Fitting a helical minibinder to a Flavobacteriales lipoprotein

A binder for this site on a Flavobacteriales lipoprotein had to cover nonpolar patches without stranding the polar groups around them. The site offered aromatic rings on its strands, exposed backbone in a loop, and a helix where an isoleucine sat among charged side chains. The starting design was a 65-residue minibinder that faced this surface with two helices. All structures and binding effects described here were predicted by computation, and none was measured.

Target sequence: MFMKENSLILIFAIFLGLTLNSCDRISENYRKEKEIENYTSPYKGLWTGNYSGNENGTLKIEVFKAGNLEIVRTLNNSQYSETFYGTITDYGAFNSTKSQSSGFTILGNLLSQNNTDPSGTWNKNNEAGTWQLKKQ

Starting binder: SEEIRRILEEMYRRKERQEIALLKMMVELEKGESSPESDRMIARIREILEQVFAQLRILQMMLNQ

Here is the predicted structure of the unmutated complex.
């Protein structure tokens, strides 16, 4: 198949569309879509706090209705800040929270037990430490 | 072999870029005006992300051998 560069981009987009919007098995997928539409993460809201260890800084995590995250990390005593993304599970565990720009990854969960603020670990390349967050 | 590992690493990076684009799209939709249409799109992207997460886990396990 010989095609111009724009045609290759279109075929790639159609391939992604076939995996995304293929009109498959309507009755079963319809019920699953309705269940997902009605979902609201129990952790929805704004969570702020600090991380410490080999580096120190602040974390601001917004958990949206669907359980997707927007994470803002700010390094202490620096103008460095980055925004990256992830998700949280129904049980509060962070999933896929790695920054593409720095490799900073947040591990652990937001489970609130014994009314203590949740805490966990982070790593970035060869550096690591802990974080603590509070729901605002 | 080293060639197979390099291929798996490239597949992982490509899938990871897809994951990030989808996550970013969800945030932009969540920040926009809420509507039945935007909620439906977010739900569909969430479903696809579960498949992407599973594929990334498989690739990571293969790379950890």
């Amino acid at each position: 198949m010989f095609m111009k560069e724009n045609s290759l981009i279109l075929i790639f987009a159609i391939f992604l569309g076939l995996t995304l919007n293929s009109c498959d098995r309507i009755s079963e997928n319809y019920r699953k879509e309705k269940e997902i539409e009605n979902y609201t993460s129990p952790y929805k809201g704004l969570w702020t706090g600090n991380y410490s260890g080999n580096e120190n800084g602040t974390l601001k995590i917004e958990v949206f209705k669907a359980g997707n995250l927007e994470i803002v990390r700010t390094l202490n005593n620096s103008q460095y800040s980055e925004t990256f993304y992830g998700t949280i599970t129904d049980y509060g565990a962070f999933n896929s929270t790695k920054s593409q720009s720095s490799g900073f990854t947040i591990l652990g969960n937001l489970l609130s037990q014994n009314n203590t603020d949740p805490s966990g670990t982070w790593n970035k390349n060869n550096e690591a430490g802990t974080w603590q967050l509070k729901k605002q | 072999s080293e060639e197979i590992r390099r291929i798996l690493e490239e597949m992982y990076r490509r899938k990871e870029r897809q994951e990030i684009a989808l996550l970013k799209m969800m945030v932009e939709l969540e920040k926009g005006e809420s509507s039945p249409e935007s909620d439906r799109m977010i739900a569909r992207i969430r479903e696809i992300l579960e498949q992407v997460f599973a594929q990334l886990r498989i690739l990571q396990m293969m790379l950890n051998q």

Each trial made one or more replacements in the working design, meaning the best binder up to that point, and was judged against it.

Trial 1. Q18K, in the binder's first helix, was predicted to be harmless but no help. Neither glutamine nor lysine kept a steady contact with the target, so the added charge apparently had no partner. The working design stayed as it was.

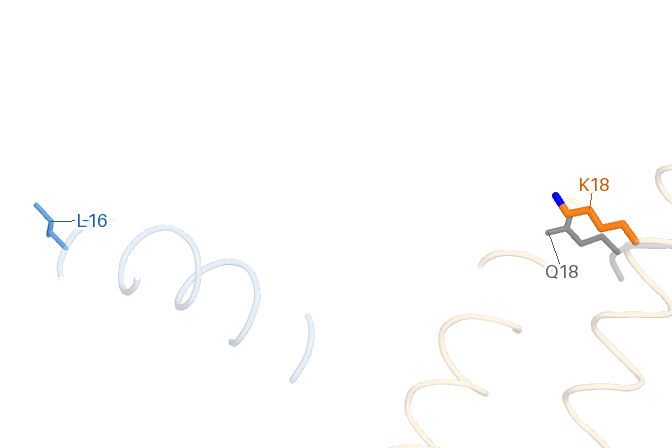
Q18K near target Leu16, with the old side chain in gray, the new one in orange and the target in blue. Here and below, any dashes link polar atoms that lie close in one sampled model; a bond that most other predictions lack is treated as absent in the text.

Trial 2. S34E, in the loop between the binder's helices, was expected to help. The serine had made no lasting contact, whereas the longer glutamate just reached target Lys65, and binder Glu47 came to rest against target Lys32. Attraction between the new acid and Lys65 may have contributed, though so light a touch was thin evidence. Glu34 joined the working design.

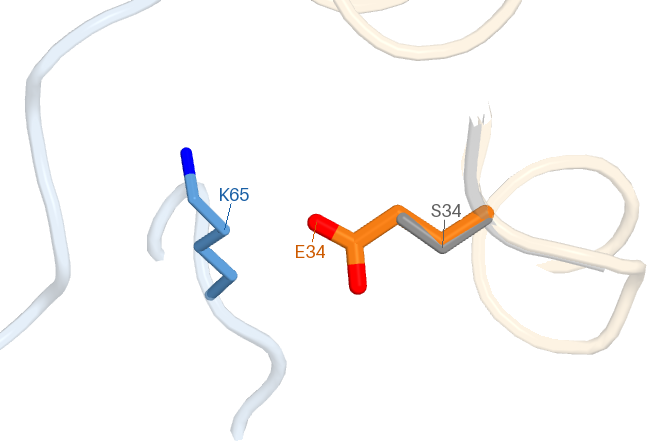
An overlay of S34E beside target Lys65.

Trial 3. I4N, near the start of the first helix, left predicted binding about the same. The isoleucine had grazed target Met3, while the asparagine hydrogen-bonded to target Glu5 and lay against Ile9. As the binder shifted, its Glu19 met target Thr97 and its Glu47 left target Lys32. The new contacts brought no net benefit, and the replacement was dropped.

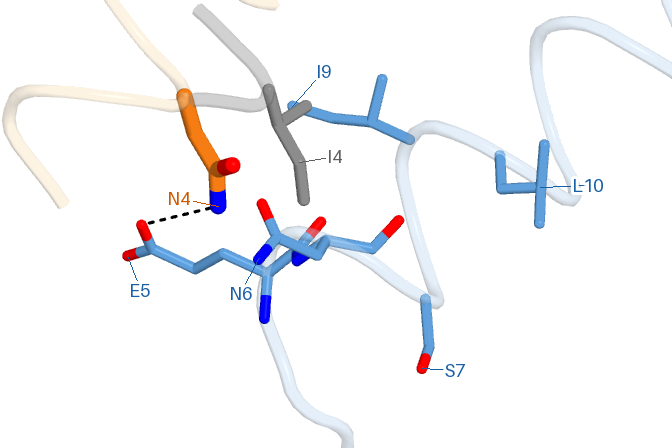
I4N with target Glu5, Ile9 and their neighbors.

Trial 4. M26Y, in the first helix, was predicted to destabilize the complex severely. The methionine had lain against target Asn68, but the tyrosine variant could not be placed on the target with confidence. A flexible chain may have fitted a space that a broad, rigid ring could not. Met26 was retained.

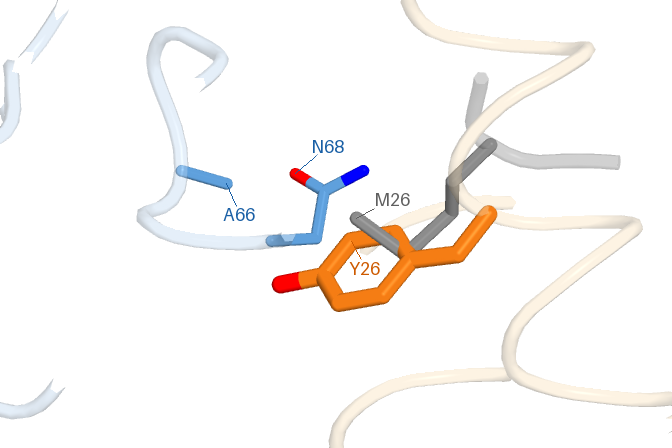
M26Y beside target Ala66 and Asn68.

Trial 5. A43V, in the second helix, gave a better predicted binder. The alanine had touched Glu33 and Ile36 on the target's helix, and the valine met Lys32 instead as the binder repositioned. Binder Glu47 lost its contacts with target Lys32 and Ile36. In exchange, binder Glu30 gained a hydrogen bond to the backbone of target Lys65 and a contact with Ala66, and binder Glu34 settled against Lys65. Two extra methyl groups thus seemed to improve the seating of a different part of the binder. Val43 was carried forward.

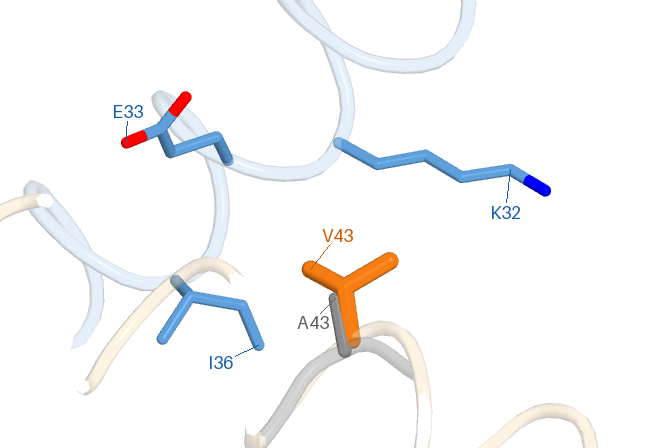
An overlay of A43V with target Lys32, Glu33 and Ile36.

Trial 6. V43H, at the same position, was expected to hurt. The histidine leaned on target Ile36 rather than Lys32, and the binder moved again. Its Glu30 lost contact with target Ala66 and a hydrogen bond to Asn68, while its Glu34 lost a salt bridge to Lys65. Taken with alanine, this suggested a space suited to a modest nonpolar branch, with the polar ring a poorer fit. The valine stayed.

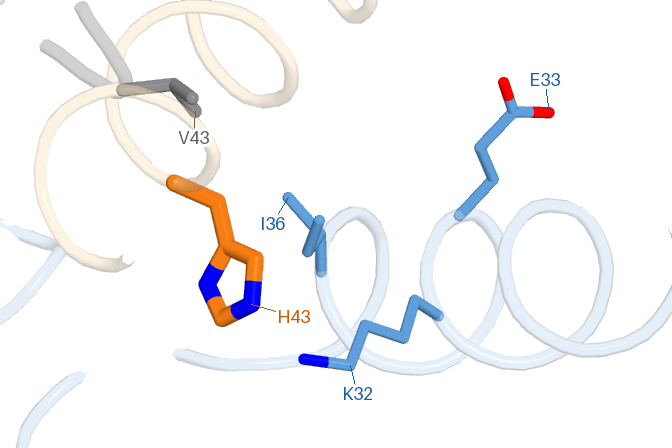
V43H facing target Lys32, Glu33 and Ile36.

Trial 7. E19A in the first helix, with P36L and F53L in the second, was predicted to be very harmful. Alanine could not make the hydrogen bond from binder Glu19 to target Ser96, and Leu53 only brushed that serine where the phenylalanine had pressed against it. Binder position 36 had no steady contact in either form. The binder shifted, losing contacts with the target's helix and the Lys65 backbone. Loosening two holds on Ser96 was a plausible cause, but the replacements could not be judged separately, and none was kept.

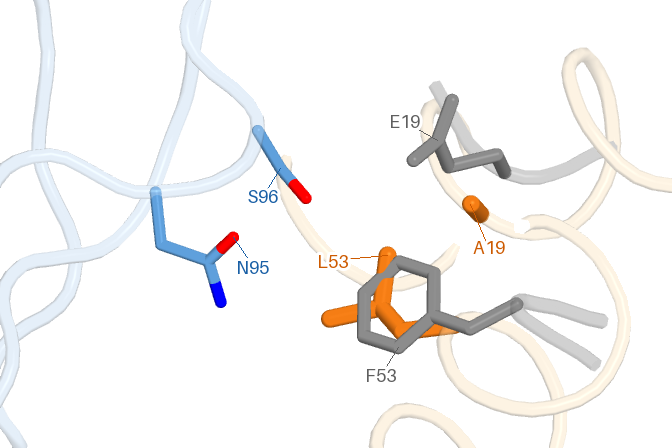
F53L and E19A near target Asn95 and Ser96.

Trial 8. With K24Y, in the first helix, the design was expected to be a much weaker binder. Both side chains lay against target Tyr85, but with tyrosine the binder sat differently. Its Glu47 regained target Lys32, while its Glu30 lost packing against Asn68 and its Glu34 lost Lys65, salt bridge included. The ring may have preserved the local contact only by displacing the binder, so Lys24 remained.

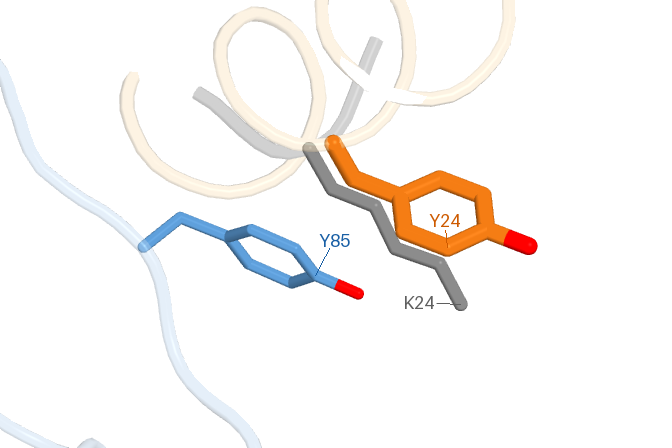
K24Y against target Tyr85.

Trial 9. R17Q, in the first helix, was predicted to make little difference. Arginine and glutamine each only skimmed target Gln100, suggesting that the positive charge did little there. The working design was unchanged.

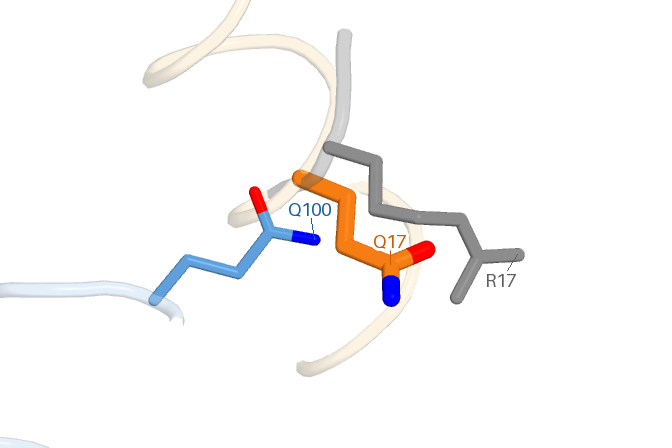
R17Q next to target Gln100.

Trial 10. E30K and K31I in the first helix, together with R46M in the second, were predicted to destabilize the complex greatly. No reliable bound arrangement emerged. Binder Glu30 had touched target Phe64, Ala66 and Asn68, hydrogen-bonding to Asn68 and to the backbone of Lys65 and Ala66. Binder Lys31 had lain on target Phe64 and paired with Glu70, and binder Arg46 had touched target Ile36 and bonded to the Ala66 backbone. None of the new side chains could reproduce those polar roles, which probably explained the result without singling out one culprit. All were discarded.

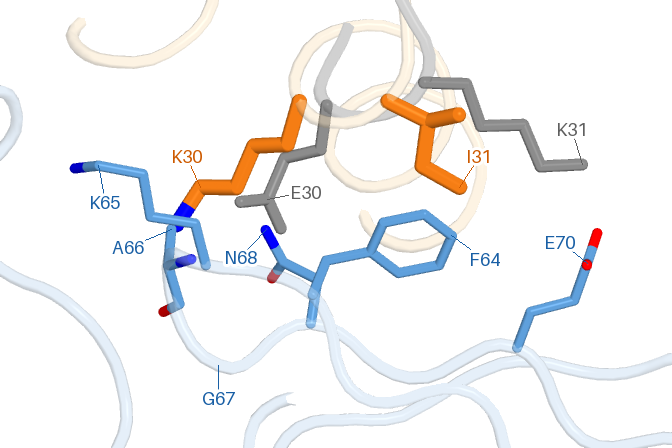
An overlay of E30K and K31I with target Phe64 through Asn68 and Glu70.

Trial 11. I20T in the first helix and I45T in the second were together predicted to be helpful. Thr20 touched target Gln100 more lightly than isoleucine had, and binder position 45 made no steady contact before or after. Binder Glu30 added a hydrogen bond to the backbone of target Asn68, but the contacts at the replaced positions did not explain the gain. Both threonines entered the working design.

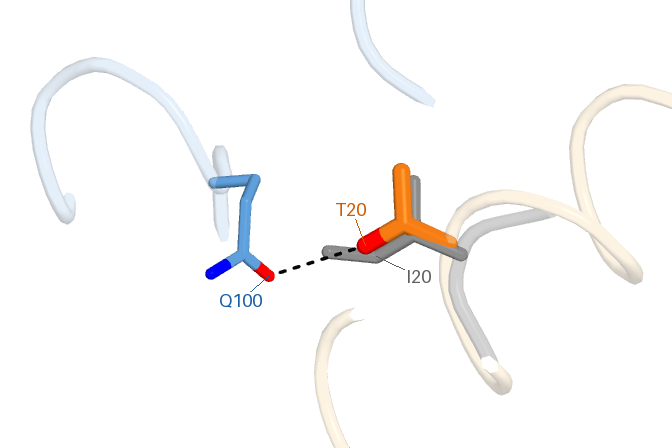
An overlay of I20T beside target Gln100.

Trial 12. E30N in the first helix, paired with M62E in the second, made a poorer predicted binder. Asn30 kept target Phe64 and a hydrogen bond to Asn68 but lost all of the glutamate's bonds to the target backbone, perhaps because it was shorter and uncharged. Glu62 gave up the methionine's contact with target Ile14. The binder also shifted, breaking its Glu34 salt bridge to target Lys65, among other contacts. Either replacement could have contributed, and neither was adopted.

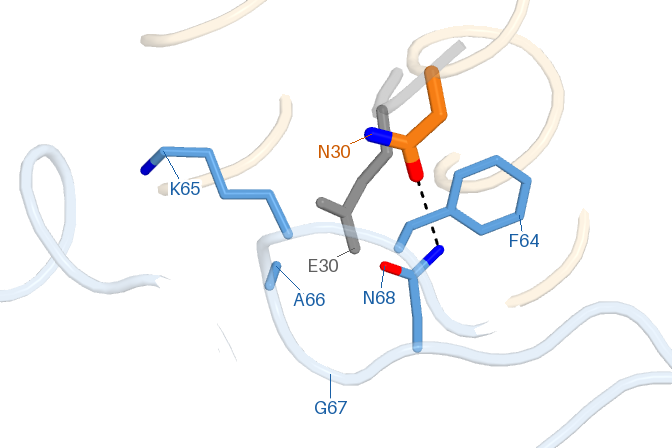
E30N with target Phe64 through Asn68.

Trial 13. R17Q in the first helix, with D39I and R44E in the second, was predicted to stabilize the complex. Binder Asp39 had hardly reached target Ile36 and Glu37, whereas Ile39 nestled against both and against Glu33. Trading an acid near two glutamates for a nonpolar side chain plausibly relieved repulsion and improved packing. Gln17 still only skimmed target Gln100, and binder position 44 remained without a steady partner. D39I offered the clearest explanation, though it was never tested alone. All three were carried forward.

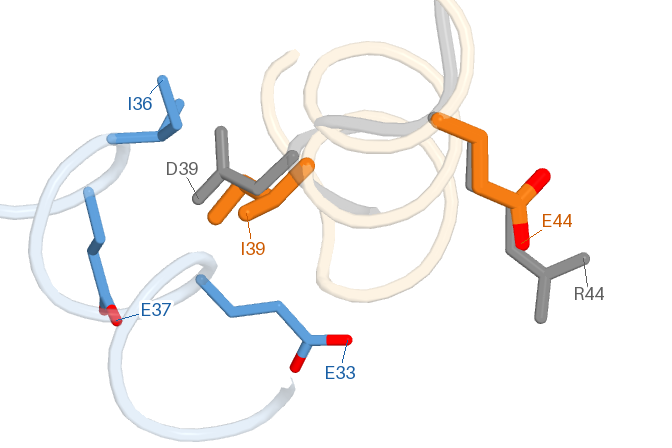
D39I and R44E with target Glu33, Ile36 and Glu37.

Trial 14. K24L and E30R, both in the first helix, were expected to hurt badly. The model found no convincing way to dock this variant. Leucine replaced the lysine that had rested on target Tyr85, and arginine put a hydrogen-bond donor where glutamate had accepted bonds from the target backbone. That reversal was a likely problem, although the leucine may have shared the blame. The working design kept both original residues.

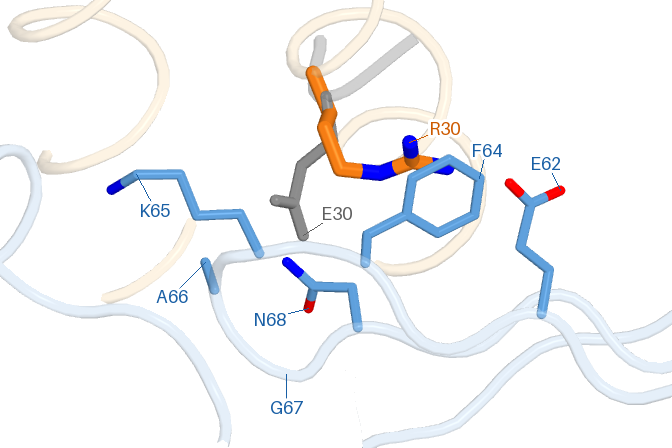
An overlay of E30R with target Glu62 and Phe64 through Asn68.

Trial 15. E16D and E30Q, also in the first helix, yielded a far poorer predicted binder. The shorter Asp16 scarcely reached target Lys98, with which the glutamate had formed a salt bridge. Gln30 preserved most of the old hydrogen bonds but lost packing and the backbone bond at target Asn68. The binder moved, and its Ile39 left the target's helix for Lys65. New contacts from binder Glu34 to target Lys44 and Lys65 evidently did not compensate. Although both replacements looked conservative, the pair was rejected.

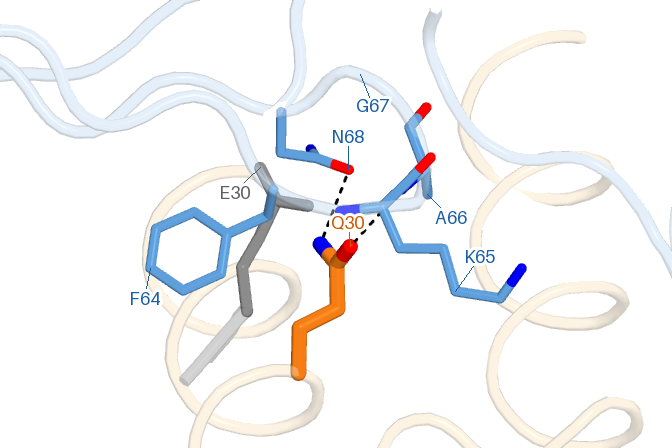
E30Q with target Phe64 through Asn68.

Trial 16. L23M and K24R in the first helix, with I39P in the second, were predicted to be highly harmful. The variant's position on the target was left uncertain. Binder Leu23 had covered target Tyr85 and Gly86, binder Lys24 had flanked Tyr85, and binder Ile39 had rested on the target's helix. Proline can distort a helix because it lacks a backbone NH, but the changes beside Tyr85 could also have mattered. None was retained.

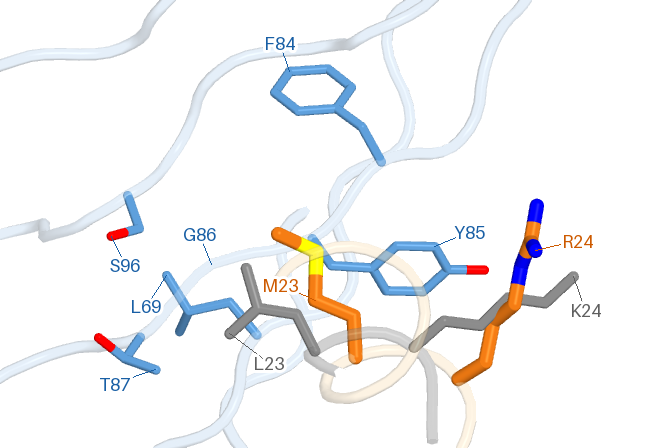
An overlay of L23M and K24R near target Tyr85, Gly86 and Thr87.

Trial 17. E30Y, in the first helix, was expected to give a weaker binder. The ring lay against target Phe64, Lys65 and Ala66 but made none of the glutamate's hydrogen bonds. On the binder's second helix, Arg40, Val43 and Arg46 lost their holds on target Glu33, Ile36 and the Ala66 backbone, respectively. Because this replacement came alone, it was the most direct evidence that packing could not substitute for the carboxylate. Glu30 stayed.

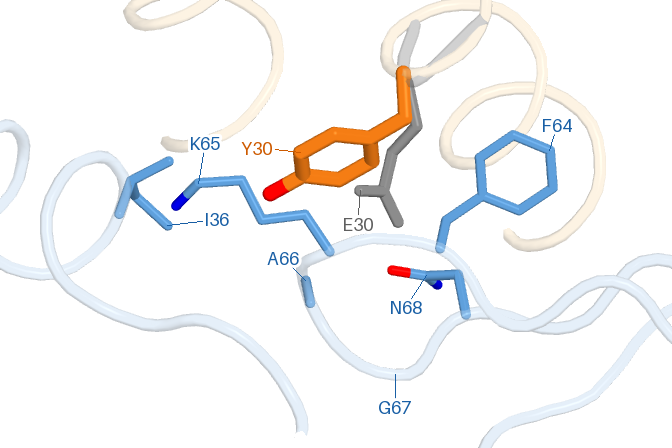
E30Y with target Ile36 and Phe64 through Asn68.

Trial 18. L23M and E30T in the first helix, plus F53N in the second, were predicted to destabilize the complex sharply. Met23 touched target Thr87 in place of Tyr85 and Gly86. Thr30 kept target Phe64 and a hydrogen bond to Asn68 but none to the backbone, and Asn53 lost the phenylalanine's contact with target Ser96. As the binder shifted, its Glu19, Met26 and Val43 also lost contacts. The damage could not be assigned to one replacement, and all were dropped.

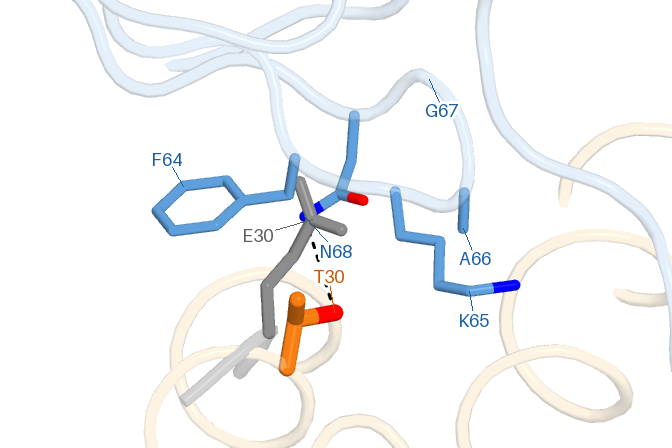
E30T with target Phe64 through Asn68.

The best design overall came from trial 13 and carried R17Q, I20T, S34E, D39I, A43V, R44E and I45T. It was expected to be a much stronger binder than the starting design, and its interface was modelled with confidence.

Final binder: SEEIRRILEEMYRRKEQQETALLKMMVELEKGEESPESIRMIVETREILEQVFAQLRILQMMLNQ

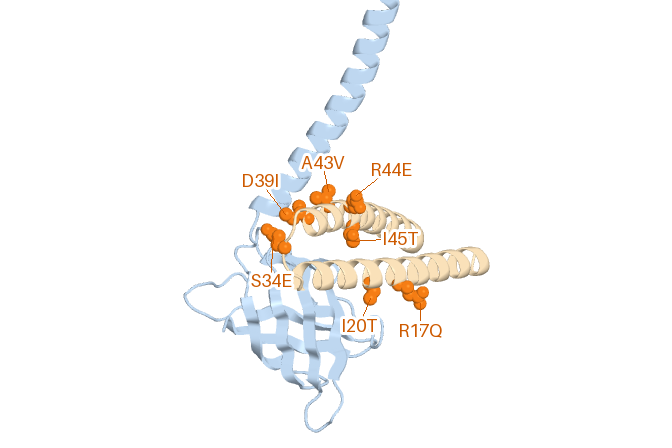
The whole final complex, with the target in pale blue, the binder in pale orange and side chains that differ from the start as orange spheres.

The predictions favored a glutamate at binder position 30, able to accept hydrogen bonds from the backbone of target Lys65, Ala66 and Asn68 while resting on Phe64. Every variant lacking it fared worse, though most carried other replacements too. Around it, the favored design used binder Leu23, Lys24 and Val27 to cover target Tyr85, and flexible Met26 to meet Asn68. Against the target's helix, the predictions favored branched nonpolar side chains, valine at binder position 43 and probably isoleucine at 39. An acid at binder position 34 was also favored, although it held no steady contact in the final model.

The best model also kept salt bridges from binder Glu16, Lys31 and Glu47 to target Lys98, Glu70 and Lys32, respectively. Binder Arg46 bonded to the target's Ala66 backbone, and binder Glu19 and Phe53 held target Ser96, though none of these was tested alone. The predictions argued against tyrosine at binder positions 24, 26 and 30, histidine at 43, and combinations that stripped away these polar contacts.